Student: What does the starting design look like, and how does it sit on its target, an acetyltransferase from Betaproteobacteria?

Target sequence: MFDIGIFFKIKNRLSTFFQFLVYPIFFKSFGVGSRILRSKRVCGSTRIEVGSNTFINNGGWIEVIEGYVDSPLLSIGNRVYIGNDSHIIAIDSVVIEDSVIIADRVHIADYSHRYDDVKTPIIDQPLSLKGAVRVGSGTWIGEGVVIIGAKVGKNCVIGAMSLVNKDIPDYSVAVGVPAKVVRYWCKETGLWVQC

Starting minibinder, 86 residues: SREEFRELARLVEEIGRRTGNEEQARKLVRFFRRLAESDDPKAQAVLRGAHATLQGDDEFDDEFVAEVAEFRASPEFQAILDELRR

The predicted pose of the binder on its target:
């Protein structure tokens, strides 16, 4: 079966010429071999670091929103894959470490809307920082996962459609809404342990 | 060439006006101006490639892509980048 996608790969490689040349001027950093395909939105790039050999697929929303902290940062490491239609948005700190796989339709943010003032519509209440986000090196974030204000350790697996709003330890498999660890690597026994 | 730079600058400045991004547009124009002023043949090749890309002609062979990669790694490119980031 002929893969019609090969033409987009060739075209995107040639289009990457412009990004390779120009994006280092506008991003805080933009490493060699990295590509951002056709995005929905890329804003606040002076606060965004992208490492080397990182690939961001179509429909992405990558943004730093100014005005909440003095030095906000969105950092995406080396050899990161980000699938179609995924969102990574920071008001303070979001860090995606090296060799992370983020599937399609993932939402990652360090904020939510405030709702504490019951006399004001939520749309009229400010954004609220929920906590710094980190996705540890080597981790796989499944399709449709939402991460809000939480740290995921290294070499984790987050099952599809999960909500991560609490920290996940290194070498863990977590699933659900909200996500719970269902398996972890026990170093003492050298085995994966069911929870 | 100087004509290629002038056309690039006009297009970039127009996009900047239409989108409210005049500061970013000025920065990009300064980048292309530095390429146009450079004696390095690689800088002229890069300017030509950028001009072709904005005209919708972005088919480049592997030798051209390698030449641009060499320029991006060069001390001259880094000096331009440092100037623009001030």
């Amino acid at each position: 079966m002929f893969d019609i996608g090969i033409f987009f790969k060739i075209k995107n490689r040639l289009s990457t010429f412009f990004q390779f040349l120009v994006y280092p001027i506008f991003f805080k950093s933009f490493g060699v071999g990295s590509r951002i395909l056709r995005s929905k939105r890329v804003c606040g790039s002076t606060r965004i670091e992208v490492g080397s050999n990182t690939f961001i697929n179509n429909g992405g929303w990558i943004e730093v929103i100014e005005g909440y902290v003095d030095s906000p940062l969105l950092s995406i490491g080396n050899r990161v894959y980000i699938g179609n239609d995924s969102h990574i948005i920071a008001i303070d700190s979001v860090v995606i470490e090296d060799s992370v796989i983020i599937a399609d339709r993932v939402h990652i943010a360090d904020y939510s809307h405030r709702y504490d003032d019951v006399k004001t519509p939520i749309i009229d209440q400010p954004l609220s920082l929920k906590g710094a986000v980190r996705v540890g090196s080597g981790t796989w974030i499944g399709e449709g996962v939402v991460i809000i204000g939480a740290k995921v350790g290294k070499n984790c697996v987050i099952g599809a459609m999960s909500l991560v709003n609490k920290d996940i330890p290194d070498y863990s498999v977590a699933v659900g809404v909200p996500a719970k660890v269902v398996r972890y690597w026990c170093k003492e026994t050298g085995l994966w342990v069911q929870c | 060439s100087r004509e290629e730079f002038r056309e690039l600058a006009r297009l970039v400045e127009e996009i900047g006006r239409r989108t409210g991004n005049e500061e970013q547009a000025r920065k990009l124009v300064r980048f292309f101006r530095r390429l146009a002023e450079s004696d390095d043949p690689k800088a002229q090749a890069v300017l030509r490639g950028a001009h072709a890309t904005l005209q919708g002609d972005d088919e480049f062979d592997d030798e051209f892509v390698a030449e641009v990669a060499e320029f991006r790694a060069s001390p001259e490119f880094q000096a331009i980048l440092d100037e623009l980031r001030r």

Tutor: Every structure and binding outcome here is a computed prediction, not a measurement. The binder covers a greasy helical stretch of the target. From binder helix 2, Gln24, Lys27, Leu28 and Phe31 share target Leu21, Val22, Ile25 and Phe26. Binder Phe60, Phe64 and Val68 gather around target Phe17, while helix 5 lies against target Pro24 and Ile25. Binder Arg72 and Arg85 add hydrogen bonds to the target backbone.

Student: Would the D58E, F60L design bind less well than the start?

Tutor: No, it is predicted to bind about as well, so the start remains the current lead. In the binder's loop, Glu58 loses the aspartate's faint touch on target Leu14 and Ser15. Leu60 still meets target Phe17 and adds packing and a backbone hydrogen bond with target Arg13, so the ring seems dispensable here.

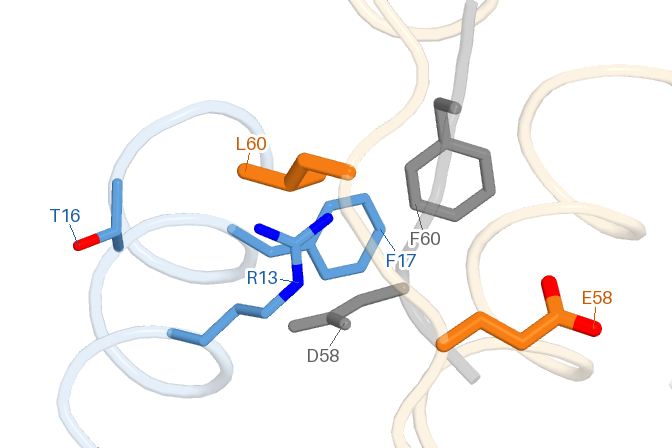
Binder changes F60L and D58E near target Arg13, Thr16 and Phe17, with the old binder laid onto the new pose, old side chains gray, new ones orange and target residues blue. Here and below, any dashes link polar atoms that lie close in one sampled model; the text goes by what most predictions agree on, which may be fewer bonds.

Student: Do V65F and R85K do anything to binding?

Tutor: Yes, they strengthen predicted binding, and both carry forward. In helix 4, Val65 had no lasting contact, whereas Phe65 reaches target Arg13 and Phe17. In helix 5, Lys85 keeps the arginine's bond to the backbone of target Pro24, adds bonds to Phe27 and Lys28, and rests on Ile25. Its amine plausibly suits clustered carbonyls, though either change could supply the gain.

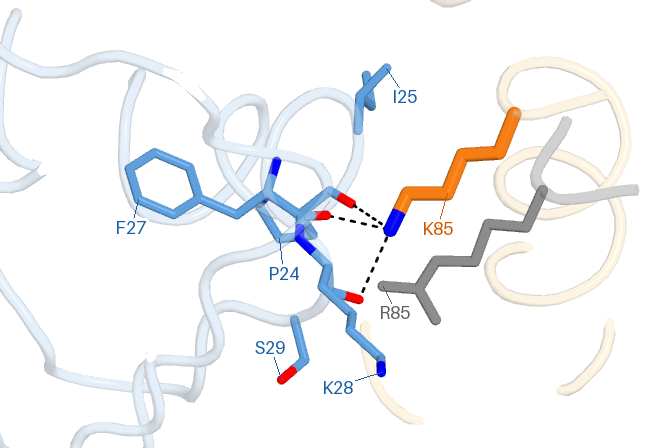
Binder change R85K beside target Pro24, Ile25, Phe27 and Lys28.

Student: Judge L54Y with K85E: does binding drop?

Tutor: Yes, it is predicted to drop, and the lead stays. Leu54 in helix 3 lay on target Phe18, and Lys85 bonded to the target backbone, but this design cannot be placed reliably. Glutamate cannot donate those hydrogen bonds, a likely cost, though the tyrosine may contribute.

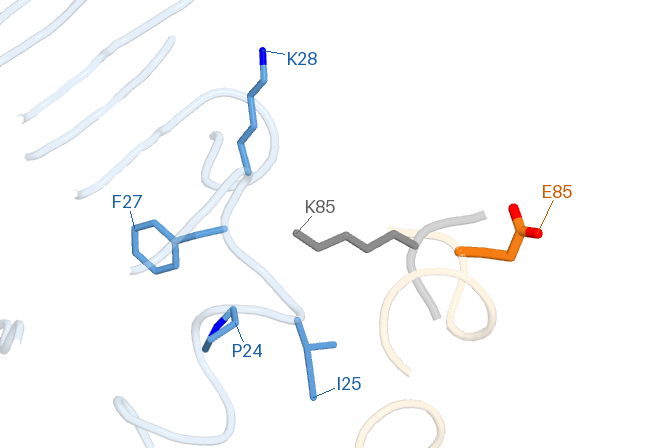
Binder change K85E, laid onto the earlier pose, near target Pro24, Phe27 and Lys28.

Student: Are T53I and F77Y expected to increase affinity?

Tutor: Yes, an increase is expected, and both join the lead. In helix 3, Ile53 keeps the threonine's contact with target Leu14 and adds Phe17. In helix 5, Phe77 leaned on target Pro24; Tyr77 instead packs against target Leu21 and bonds to its backbone. The greasier surface and the new hydroxyl could each help.

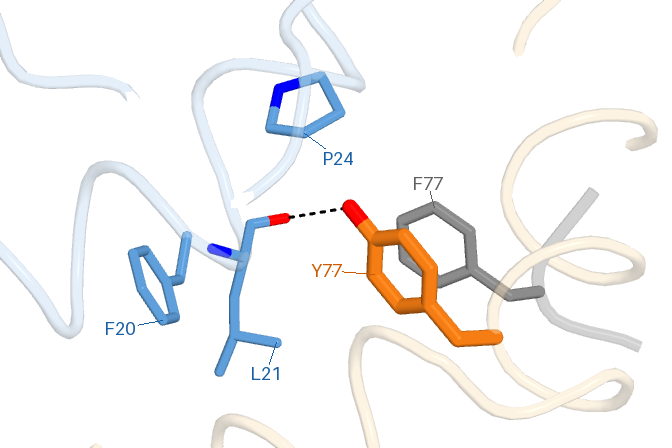
Binder change F77Y with target Phe20, Leu21 and Pro24.

Student: F71W with Y77E: keep or toss?

Tutor: Toss; predicted binding worsens sharply. Phe71 in helix 4 only grazed target Leu21, and Trp71 finds no stable partner. Glu77 loses both the packing and the hydrogen bond at target Leu21, and binder Ala50 and Leu84 lose contacts too. A carboxylate probably fits poorly among hydrophobic side chains and carbonyls.

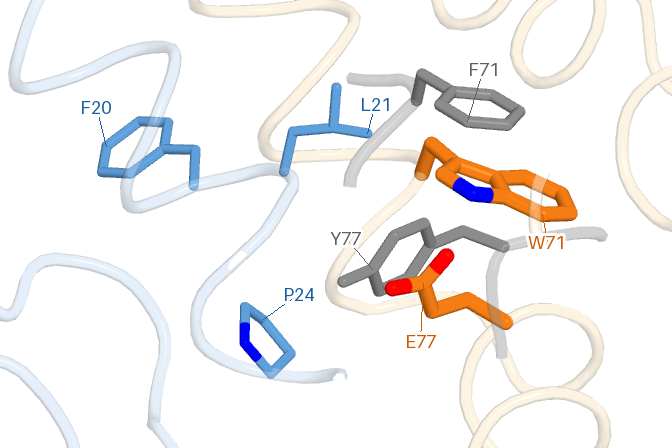
Binder changes Y77E and F71W around target Phe20, Leu21 and Pro24.

Student: Would D58N with L84M bind less well than the current lead?

Tutor: No, about as well in the prediction, so neither is adopted. Loop residue Asp58 touched target Ile10 and Leu14, and Asn58 retains only Ile10. In helix 5, Met84 covers target Ile25 as leucine did, one hydrophobic chain standing in for another.

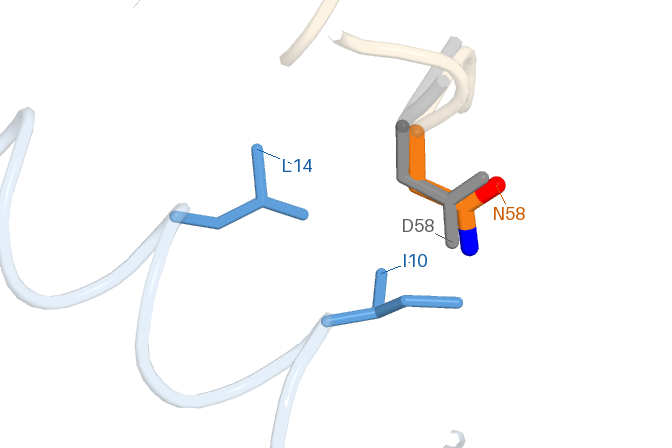
Binder change D58N near target Ile10 and Leu14.

Student: Do D58L and F65Y affect binding at all?

Tutor: Not really; the computed effect is neutral, and the lead stands. Leu58 lets go of target Ile10 and Leu14. The ring at binder position 65 moves from target Arg13 and Phe17 to Phe20, gaining a hydrogen bond to the backbone of target Gly33. These gains and losses may cancel.

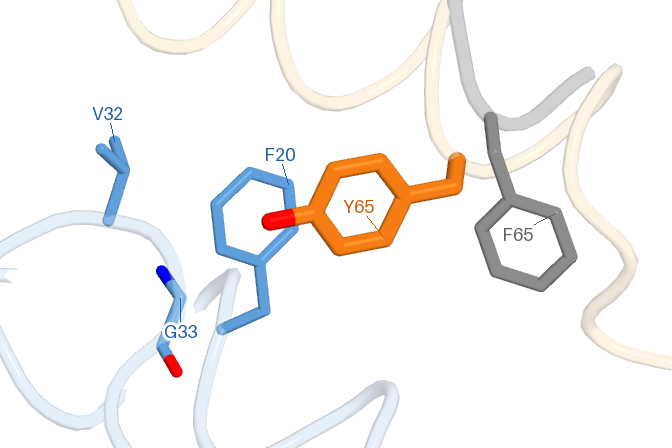
Binder change F65Y near target Phe20, Val32 and Gly33, with the old binder laid onto the new pose.

Student: Judge L54F with V68L: does binding fall?

Tutor: No, modelled binding holds steady, and neither is kept. Phe54 reaches target Phe18, where the lead's leucine has no consistent contact. In helix 4, Val68 touched target Phe17, Phe20 and Leu21, but Leu68 misses Phe20, perhaps offsetting that gain.

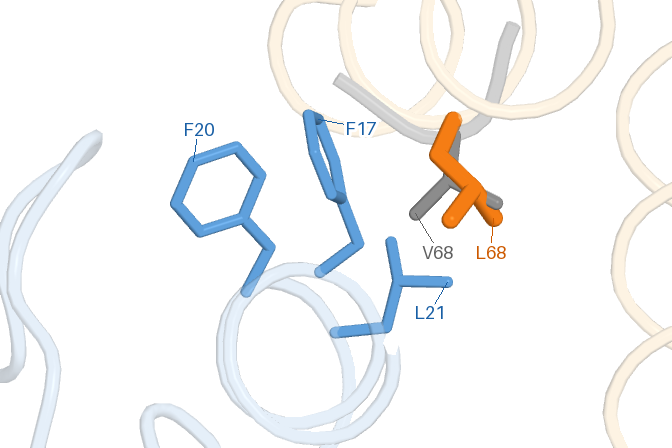
Binder change V68L against target Phe17, Phe20 and Leu21.

Student: Should F31Y with F64V raise affinity?

Tutor: No, a large decrease is expected, so the lead is unchanged. Binder Phe31 sat on target Ile25, and binder Phe64 on target Phe17; now no dependable pose emerges. Tyrosine may push a hydroxyl into greasy surroundings, while valine may leave a hollow.

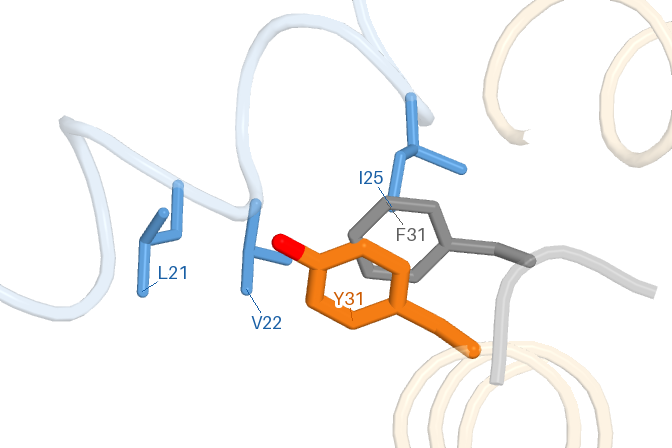
Binder change F31Y near target Leu21, Val22 and Ile25.

Student: F65I with V68Y: keep or toss?

Tutor: Toss; computed binding worsens. Ile65 holds target Phe17 but loses Arg13. Tyr68 keeps the valine's partners and bonds to the backbone of target Phe17 and Phe18, yet binder Ala50 and Ile53 lose contacts. The bulky ring may nudge helix 3 away, so extra hydrogen bonds guarantee nothing.

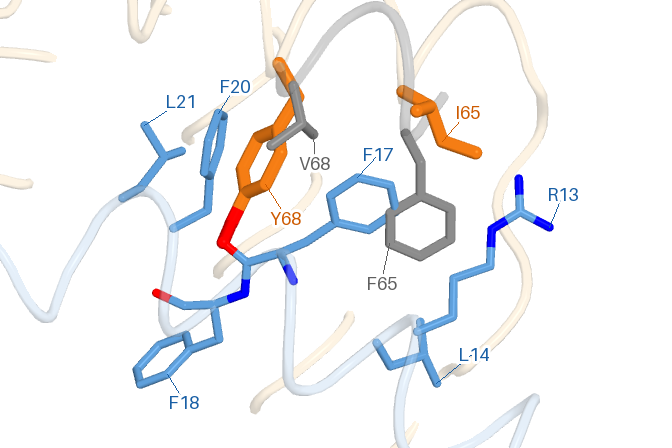
Binder changes V68Y and F65I among target Arg13, Phe17, Phe18, Phe20 and Leu21.

Student: Would L28V with V68M bind less well than the current lead?

Tutor: No, it is predicted to bind better and becomes the lead. In helix 2, Val28 trades the leucine's contact with target Val22 for Phe18 and Phe26. Flexible Met68 retains target Phe17, Phe20 and Leu21. Binder Phe31 and Phe32 gain target Val22 and Phe17 respectively, although some other contacts lapse. Helix 2 may settle more snugly, but neither change can be credited alone.

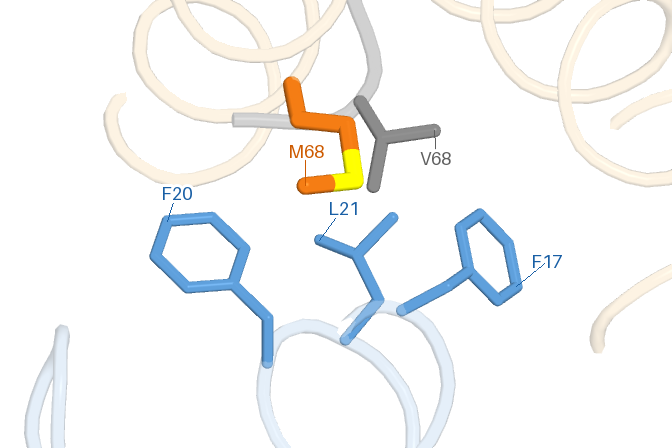
Binder change V68M against target Phe17, Phe20 and Leu21.

Student: Do F65I and Y77R do anything to binding?

Tutor: Yes, they greatly weaken it in the prediction, and both are dropped. The lead's Phe65 rests on target Phe20, and its Tyr77 grips target Leu21. With no trustworthy new pose, the cause is uncertain, but removing two rings and adding a charge could disrupt that packing.

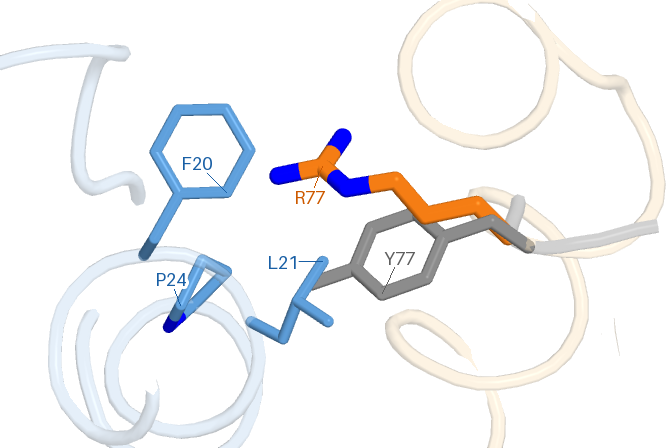
Binder change Y77R, laid onto the earlier pose, near target Phe20, Leu21 and Pro24.

Student: Judge Q24N with V28L: does binding drop?

Tutor: Yes, predicted binding drops, so the lead holds. Asn24 keeps target Phe26 and adds Phe2, Ile4 and Phe7. Leu28 keeps target Phe18 but swaps Phe26 for Val22. This fits a preference for valine at binder position 28, though the contacts do not clearly explain the loss.

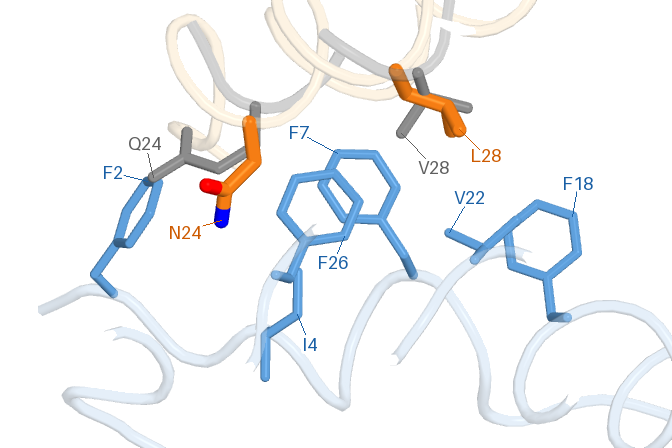
Binder changes V28L and Q24N with target Phe2, Ile4, Phe7, Phe18, Val22 and Phe26.

Student: Is Q24N with R72H expected to increase affinity?

Tutor: No, a steep decrease is expected, and neither carries forward. Asn24 touches target Phe26 as glutamine did. In helix 4, Arg72 bridged the backbones of target Phe20 and Phe30; His72 keeps the first bond but loses the second, along with packing on target Val32. Helix 2 also sheds contacts. Histidine is probably too short, though Q24N may share the blame.

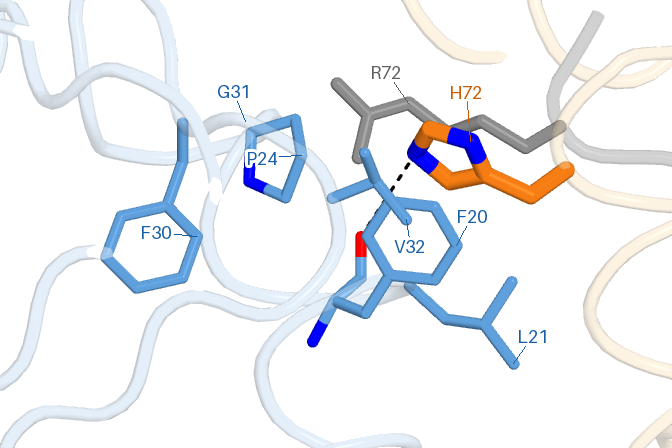
Binder change R72H beside target Phe20, Leu21, Phe30 and Val32.

Student: E7D with L54F: keep or toss?

Tutor: Keep; predicted binding improves, making this the lead. Position 7 in helix 1 has no regular target contact with either residue. Leu54 touched target Leu14, and Phe54 spans both Leu14 and Phe18. The broader ring is the likelier contributor, but L54F with V68L was neutral, so context seems to matter.

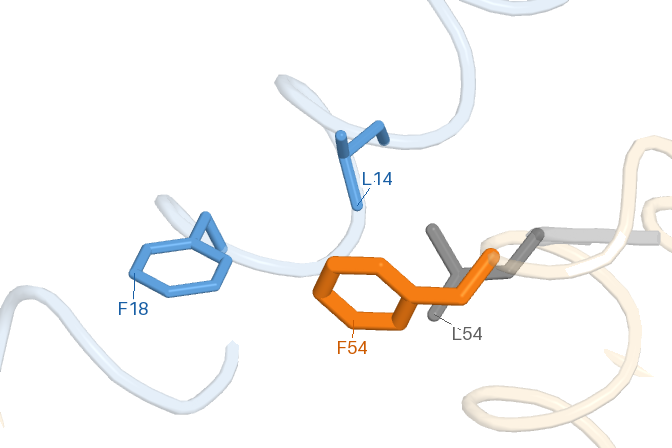
Binder change L54F with target Leu14 and Phe18.

Student: Would F31Y with L84F bind less well than the current lead?

Tutor: Yes, far less well by prediction, so both are discarded. Binder Phe31 covered target Val22 and Ile25, and binder Leu84 also met Ile25. The new arrangement is unresolved; a hydroxyl and a larger ring might crowd that shared spot.

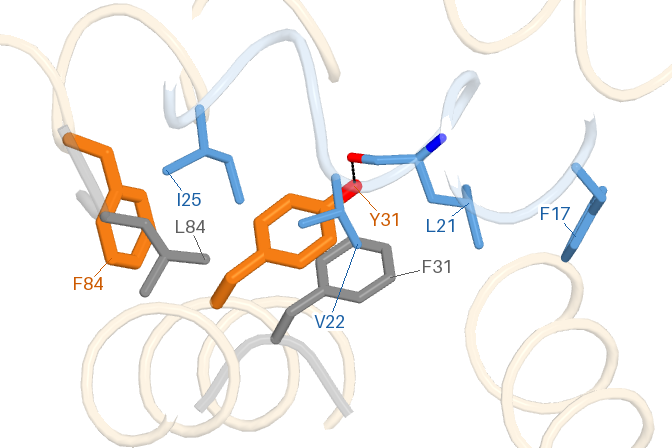
Binder changes F31Y and L84F near target Phe17, Leu21, Val22 and Ile25.

Student: Do K27R and F31Y alter binding?

Tutor: Yes, modelled binding weakens greatly, and the lead stays. Lys27 lay along target Ile25 and Phe26, beside binder Phe31, and again no convincing pose appears. Every design containing F31Y behaves this way, which suggests a poorly tolerated hydroxyl, although that change never appears alone.

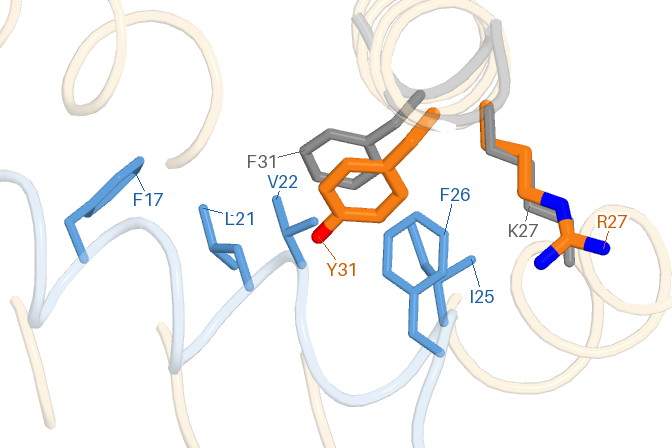
Binder changes F31Y and K27R near target Val22, Ile25 and Phe26.

Student: Which design is best overall?

Tutor: The one carrying E7D, L28V, T53I, L54F, V65F, V68M, F77Y and R85K. It is predicted to bind far better than the start, with a confidently modelled interface.

Final sequence: SREEFRDLARLVEEIGRRTGNEEQARKVVRFFRRLAESDDPKAQAVLRGAHAIFQGDDEFDDEFFAEMAEFRASPEYQAILDELKR

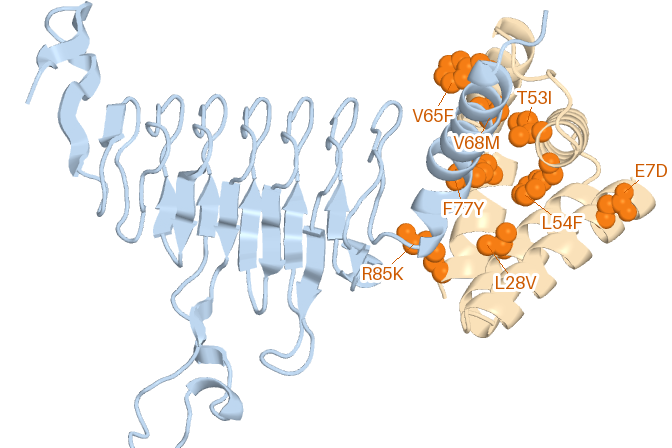
The whole final complex, with the target pale blue, the binder pale orange and side chains that differ from the start as orange spheres.

Student: What does this target want from a binder?

Tutor: The predictions favor broad hydrophobic coverage. Binder Phe32, Phe60, Phe64 and Met68 surround target Phe17, with binder Phe65 on target Phe20. Binder Ile53 and Phe54 cover target Leu14 and Phe18, while binder Val28, Phe31 and Leu84 cover target Val22, Ile25 and Phe26. They also favor donors that reach the target backbone: a long arginine at binder position 72, tyrosine at 77 and lysine at 85. Loop position 58 appears tolerant.

Since the changes come in pairs, the warnings are inferences, but the predictions lean against tyrosine at binder position 31 or 68, isoleucine at 65, asparagine at 24, histidine at 72, a charge at 77 and an acid at 85.